The starting design is a helical minibinder of 65 residues that lays its first helix against a flavin reductase from Pseudomonadota.

Target sequence: MTRQILSFETGPVDPRELRTALGRFATGVTVITTRGPDGKREGLTANSFSALSLDPPLVLWSIKTSAASLPTFRAARAFAIHVLAHDQADLSHRFATPAQDKFAGLAVRDGLDGLPMLEGTLATFECALAQDVEGGDHRILVGRVRRASYGEGAPLLFSAGRYGVATPLPRDVDASSDLASLWDGLA

Starting binder sequence: GFYDAADEDQLFDNLEFAGGFMHYLAEKGKDPEAYAQEVLDQIDNEDQRALAKEFLDEVLEEIRQ

Co-folded model of the target and the binder:
């Protein structure tokens, strides 16, 4: 397999090549929700979620500066991050797809500040908006976590333009020879 | 339409999850080609629709392998 090298110092790079390189990094999938001052609910699928700090408890994600929902997230000053479980690709699609009301027909409850809370997800983070930082064609939204939850299960992954599931590395059944044999068998 | 974008970078951002969902649909025995057409029908800009068609056709080729 030939390695591709991209230099941003010697001229323009095809943005699709950068996208390909970024896609090598597997992420979880989140749906991020809010409720504006007018009571309108917004939500979108994102794979930019990251942990940031344990003390204070901070997380972050990023949103395009051109996103129609950005003004609502700013005005609400709060958001809920939902980490999707492995069987929730349909929920991911719903919030990644433009629609009049993405919440229509969903079981949704109110969280802190009336934040729309989705059911069946692997984990949630209910946040106050702590910082709104410039990041080129995106805004980095830092959340101070006010309440979090998690349950048992496996995450939905996204890598190289595809949904996936996590598989743990094989465990060693015997110390010496069986480890070497097991490793060869994975190929 | 809903899938029109400000530039090519944003167009391919919008299409990435669409492509992933096409693979998901195929794995569920559903029709990824019909879904791809729905996406194309929601792009009004002719140049963007042509680029999107190229991307989505490539995803369909991957699925057929």
């Amino acid at each position: 397999m030939t390695r591709q090298i991209l230099s941003f110092e010697t001229g323009p790079v095809d943005p699709r090549e950068l996208r390909t390189a970024l896609g090598r990094f597997a992420t979880g999938v989140t749906v991020i929700t809010t409720r504006g001052p007018d009571g309108k609910r917004e939500g979108l699928t994102a794979n930019s979620f990251s942990a940031l700090s344990l003390d204070p408890p901070l997380v972050l994600w990023s949103i395009k500066t051109s996103a129609a929902s950005l003004p609502t997230f700013r005005a609400a000053r709060a958001f809920a991050i939902h980490v999707l479980a492995h069987d929730q690709a349909d929920l991911s699609h719903r919030f990644a797809t433009p629609a009049q009301d993405k919440f229509a027909g969903l079981a949704v409850r109110d969280g802190l500040d009336g934040l729309p809370m989705l059911e069946g997800t692997l984990a949630t983070f209910e946040c106050a908006l702590a910082q709104d930082v410039e990041g080129g064609d995106h805004r980095i939204l830092v959340g101070r976590v006010r309440r979090a939850s998690y349950g048992e299960g496996a995450p939905l992954l996204f890598s190289a333009g595809r949904y996936g599931v996590a598989t743990p590395l094989p465990r060693d059944v015997d110390a010496s020879s069986d480890l070497a044999s097991l490793w060869d068998g994975l190929a | 339409g809903f899938y029109d974008a400000a530039d090519e970078d944003q167009l391919f951002d919008n299409l990435e999850f669409a492509g992933g969902f096409m693979h998901y649909l195929a794995e569920k025995g559903k029709d990824p080609e019909a879904y791809a057409q729905e996406v194309l029908d929601q792009i009004d800009n002719e140049d963007q629709r042509a680029l999107a068609k190229e991307f989505l056709d490539e995803v369909l080729e991957e699925i057929r392998q």

Midway along that helix, binder F17 sits among target T45, N47, A96 and F158, and binder G20 makes a backbone-to-backbone hydrogen bond with target G161. Salt bridges lie on either side, from binder D13 to target R19 and from binder E27 to target R162. Target H93 meets the binder's F21 and Y35, while target P98 supports the binder's opening loop. All structures and changes in binding described here come from computation, not from measurement.

F21Q is expected to weaken the complex greatly. In the starting design, the phenyl ring of binder F21 rests against H93 on a target helix. Glutamine is flexible and polar, and probably makes a poor substitute for that flat surface, though the variant has no reliable pose in which to check this. The starting design remains the running best.

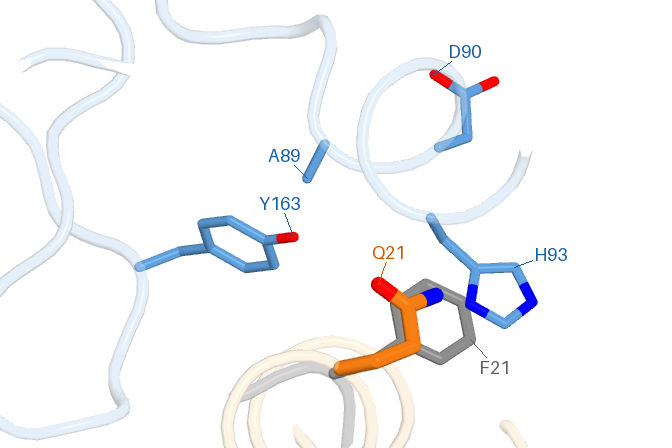
F21Q near target A89, D90, H93 and Y163, with the old side chain in gray, the new in orange and target residues in blue. Throughout, dashed lines are the polar contacts of just the one model drawn; the discussion ignores those that don't recur across predictions.

Following F21H and Y24F together, the complex is predicted to be less stable. The first change puts a smaller, more polar ring in the position facing target H93, and the second takes the hydroxyl from the tyrosine lying on target A89. The new contacts are uncertain, and the loss cannot be assigned to either change. Neither is kept.

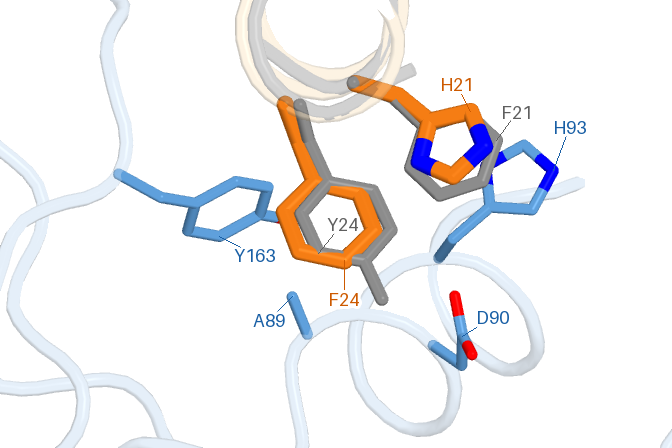
F21H and Y24F, with target A89, D90, H93 and Y163.

For the binder carrying H23R, the computed association is disfavored relative to the running best. Binder H23 lies against target R162, so an arginine here would bring two positive charges close together. Repulsion is a reasonable inference, but the variant cannot be placed on the target with confidence. H23 stays.

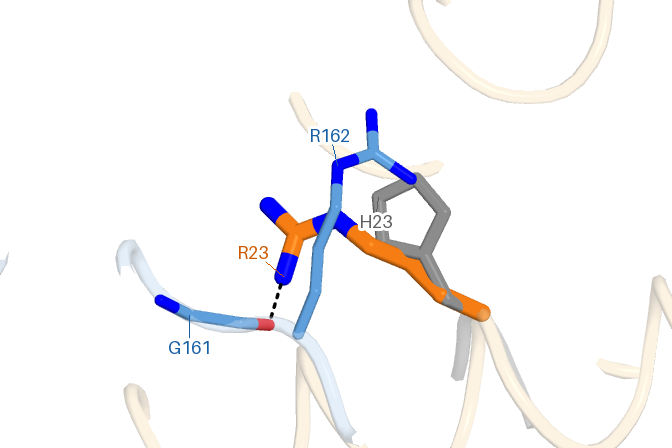
H23R beside target G161 and R162.

The model estimates that E16L leaves binding about the same. Leucine rests on target F158, as the glutamate does, while the salt bridge from binder D13 to target R19 disappears. A nonpolar side chain suits an aromatic neighbor in principle, but any benefit may be offset by that loss. The change is not carried forward.

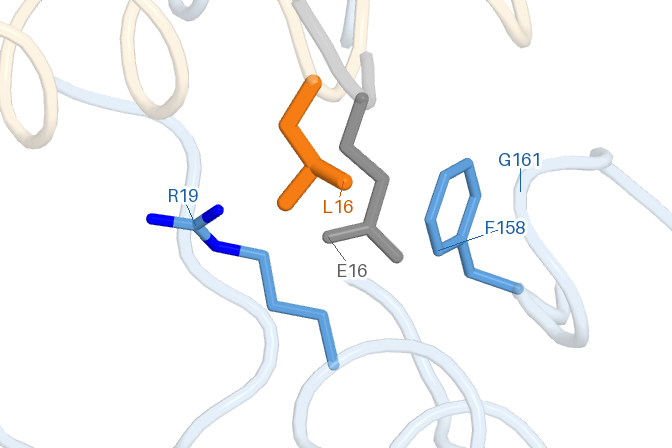
E16L with target R19, F158 and G161.

In the model, F17R appears to leave the binder worse at binding the target. The original ring occupies a pocket formed by target T45, N47, A96 and F158, none of which offers a negative charge. Burying arginine there would probably cost it hydration with little in return, although no dependable pose shows where it goes. F17 is retained.

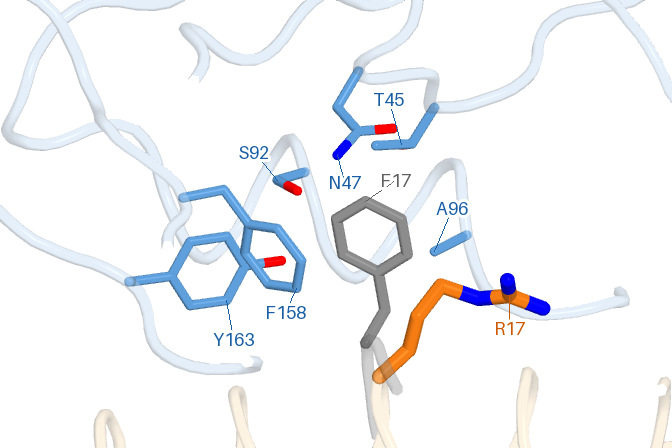
F17R among target T45, N47, S92, A96, F158 and Y163.

The predicted verdict on D13F is an impaired binder. Binder D13 pairs with target R19 and lies against target K64, a positively charged setting well suited to a carboxylate. Phenylalanine cannot make the salt bridge, which may explain the result; its own contacts are unresolved. The design is set aside.

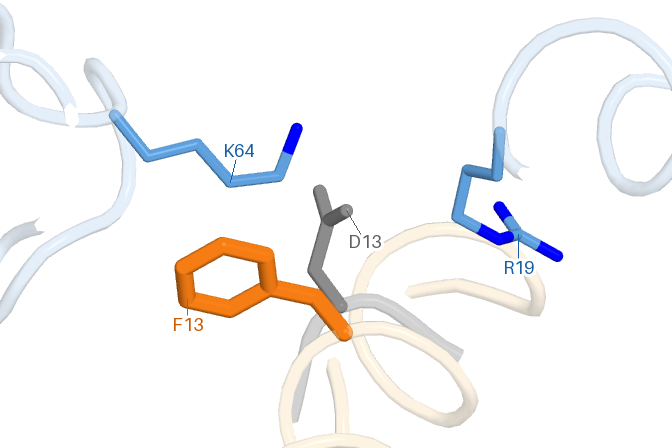
D13F beside target R19 and K64.

Together, F17D and F21M are expected to weaken the complex severely. The binder gives up both the ring in the pocket by target F158 and the ring against target H93. A short, charged aspartate seems ill suited to the pocket, and methionine lacks a flat face, but their shares of the loss cannot be separated. No trustworthy pose emerges, and the starting design stays ahead.

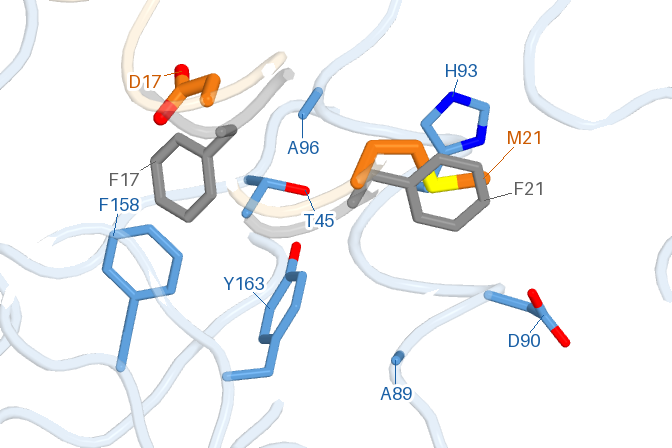
F17D and F21M laid onto the earlier design's pose, with target residues including T45, H93, A96 and F158.

Following F12L, the modelled complex is more stable. Binder F12, early in the first helix, leans on target R16, whereas the leucine lies against R19, a turn farther along the same target helix. Arginine has a nonpolar stem beneath its charged tip, and the smaller, branched leucine may fit this surface more comfortably. This design becomes the running best, and L12 is carried forward.

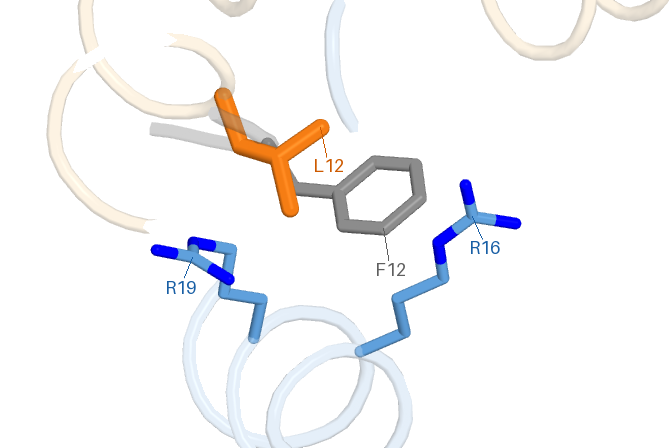
F12L with target R16 and R19.

With E54H, the predicted association is on par with the running best. In that design, E54 on the binder's third helix forms a salt bridge with target R16. Histidine only grazes the arginine, and the bridge from binder E58 to R16 is lost too. These ion pairs seem to add little, perhaps because water competes for them. The change is not kept.

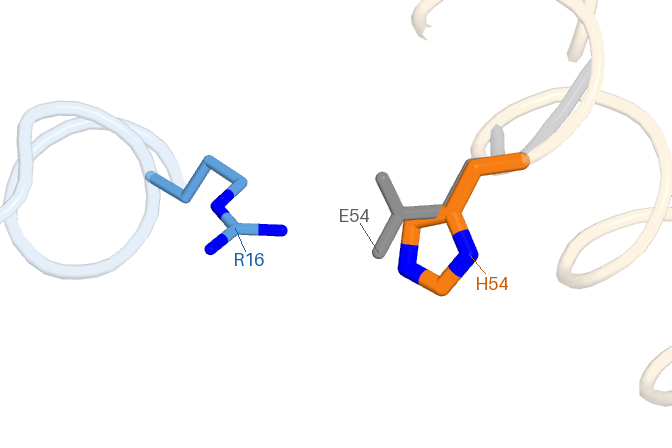
E54H beside target R16.

By the model's estimate, E16N makes little difference to binding. Binder E16 rests on target F158, while the shorter, neutral asparagine only brushes F158 and target N47. Taken with the leucine variant, this suggests that neither the charge nor the full length of glutamate is needed at position 16. The running best is unchanged.

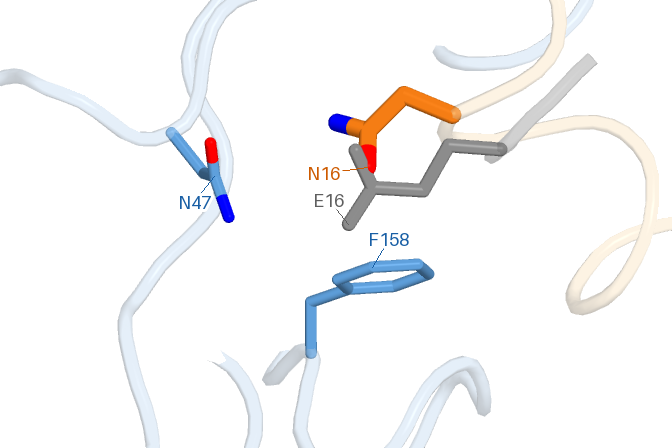
E16N with target N47 and F158.

As modelled, D9Q leaves the binder no better or worse at binding. In the running best, binder D9 makes a backbone hydrogen bond and a salt bridge with target R19, but also sits near the like charge of target D137. Glutamine lies against target K64 instead. Elsewhere, binder F2 leaves target A99, binder D13 loses a salt bridge to K64, and binder Y35 loses its hydrogen bond to target H93. Relief of repulsion may balance these losses. D9 stays.

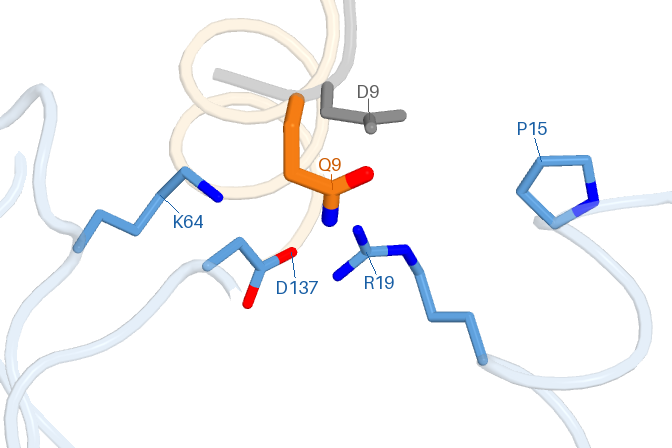
D9Q among target P15, R19, K64 and D137.

For F17R, now made in the binder carrying L12, the computed verdict is impaired binding. Here the phenyl ring touches target Y163 as well as T45, N47, A96 and F158, and the arginine variant again has no reliable placement. The same result in both backgrounds supports the inference that this pocket accommodates charge poorly. The change is dropped.

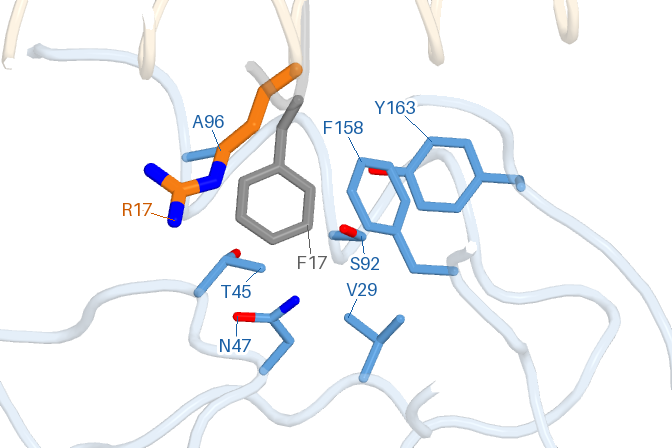
F17R with target V29, T45, N47, S92, A96, F158 and Y163.

G20I is expected to weaken the complex. Glycine, having no side chain, lets the binder's backbone approach target G161 and hydrogen bond to it. Isoleucine instead presses on target F158, G161 and Y163, and the pose shifts. Binder F2 reaches target Q100, binder E16 pairs with target R19 and binder Y24 meets Y163. However, binder F17 leaves target T45, and binder D9 and Q10 lose hydrogen bonds to target R19 and S66, respectively. The new contacts apparently do not repay the displacement, and G20 is retained.

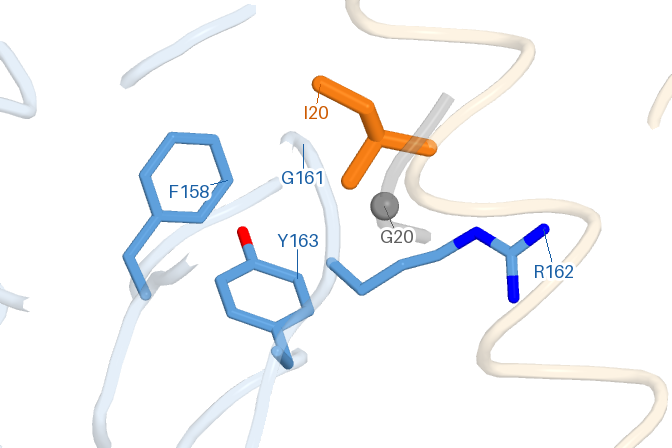
G20I with target F158, G161, R162 and Y163.

Following Y35H, the complex is predicted to be about equally stable. From the binder's second helix, Y35 both rests on target H93 and hydrogen bonds to it. The shorter histidine scarcely reaches H93, and the salt bridge from binder E58 to target R16 also goes. The tyrosine's contacts thus appear to be secondary. The change is not adopted.

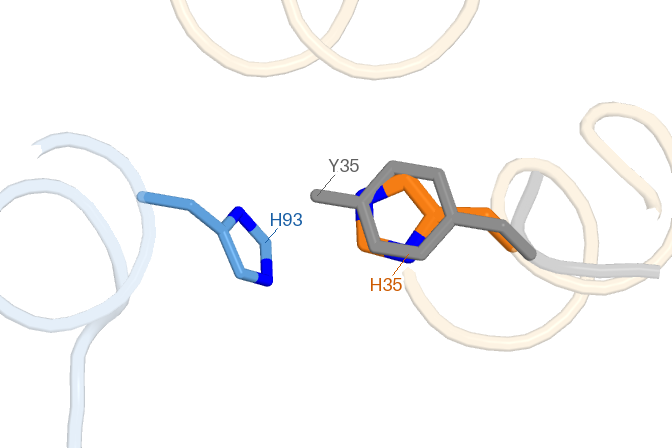
Y35H beside target H93.

For the binder carrying L12T and F17Y, the modelled association is less favorable than for the running best. Threonine keeps leucine's contact with target R19. Tyrosine holds on to target T45, A96 and F158 but not N47 or Y163, and binder Q10 loses its hydrogen bond to target S66. Each change puts a hydroxyl in a formerly nonpolar position, so either could be responsible. Both are discarded.

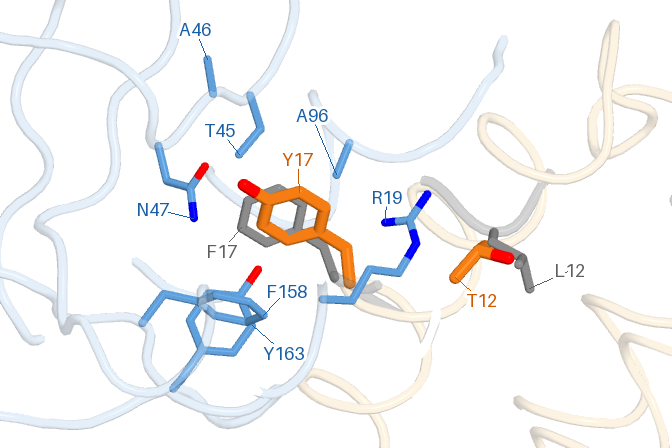
L12T and F17Y, with target residues including R19, T45, N47, A96, F158 and Y163.

The model estimates that F17W boosts binding greatly. Tryptophan keeps the phenylalanine's contacts with target T45, N47, A96, F158 and Y163, and extends to V29 and A46. The larger, uncharged indole probably fills space that the phenyl ring leaves empty. Elsewhere, binder F2 gains contact with target Q100, while binder Q10 loses its hydrogen bond to target S66 and binder D13 its salt bridge to target K64. The running best now carries L12 and W17.

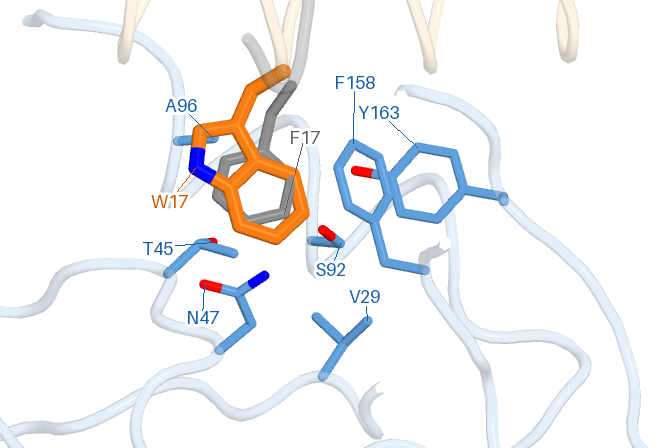
F17W among target V29, T45, N47, S92, A96, F158 and Y163.

In the model, F21H on its own appears to leave binding much as it is. Histidine lies against target H93 just as phenylalanine does, suggesting that a polar ring can serve here. This does not prove that Y24F causes the loss in the earlier pair, since the binder has since changed at positions 12 and 17. The histidine is not carried forward.

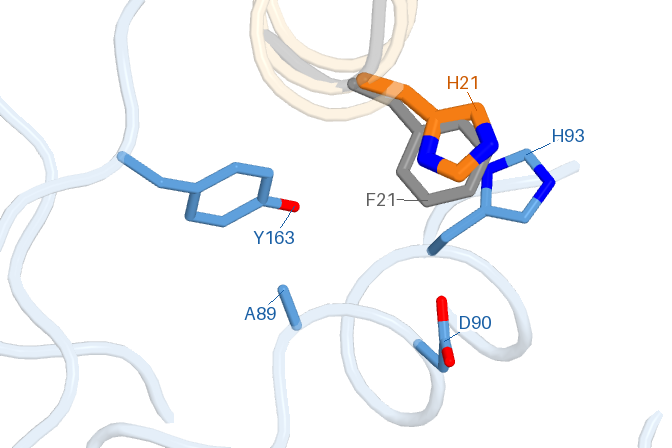
F21H with target A89, D90, H93 and Y163.

On the design combining N14R and F21W, the predicted verdict is an improved binder. Binder N14 hardly reaches target P98, whereas the longer arginine lies against it. At position 21, tryptophan preserves the contact with target H93, adds a hydrogen bond to it and spreads onto target A89 and D90. Both changes plausibly help by covering more surface, but neither is tested alone. Both are kept.

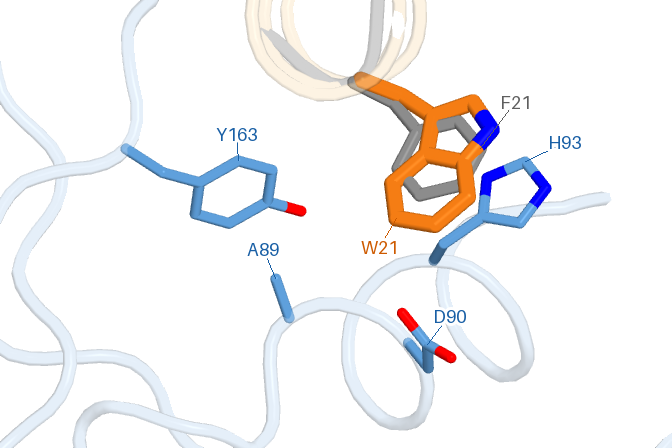
F21W with target A89, D90, H93 and Y163.

This last design, carrying F12L, N14R, F17W and F21W, is the best overall. Its interface is modelled with confidence, and it is predicted to bind far better than the start.

Final binder sequence: GFYDAADEDQLLDRLEWAGGWMHYLAEKGKDPEAYAQEVLDQIDNEDQRALAKEFLDEVLEEIRQ

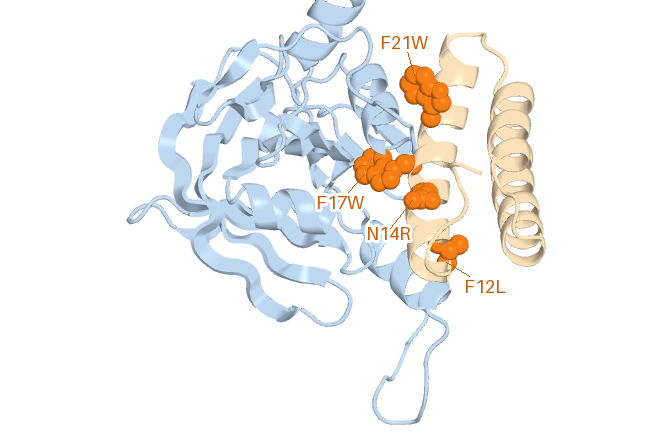
The whole final complex, with the target in pale blue, the binder in pale orange and the side chains that differ from the start as orange spheres.

Against this target, the predictions favor a helix that presents large aromatic side chains on successive turns. The clearest preference is for tryptophan at binder position 17, in the pocket lined by target V29, T45, A96, F158 and Y163. Position 21 favors a ring against target H93, and the best design pairs tryptophan there with arginine at 14, beside target P98. Around these, the predictions favor leucine at 12 and aspartate at 13, both against target R19, and glycine at 20, where the backbones meet. Binder positions 9, 16, 35 and 54 tolerate the changes tried, even when salt bridges or hydrogen bonds are lost. What the predictions advise against is charge at 17, glutamine in place of the ring at 21, bulk at 20, a nonpolar ring in place of the acid at 13, and a positive charge at 23 beside target R162.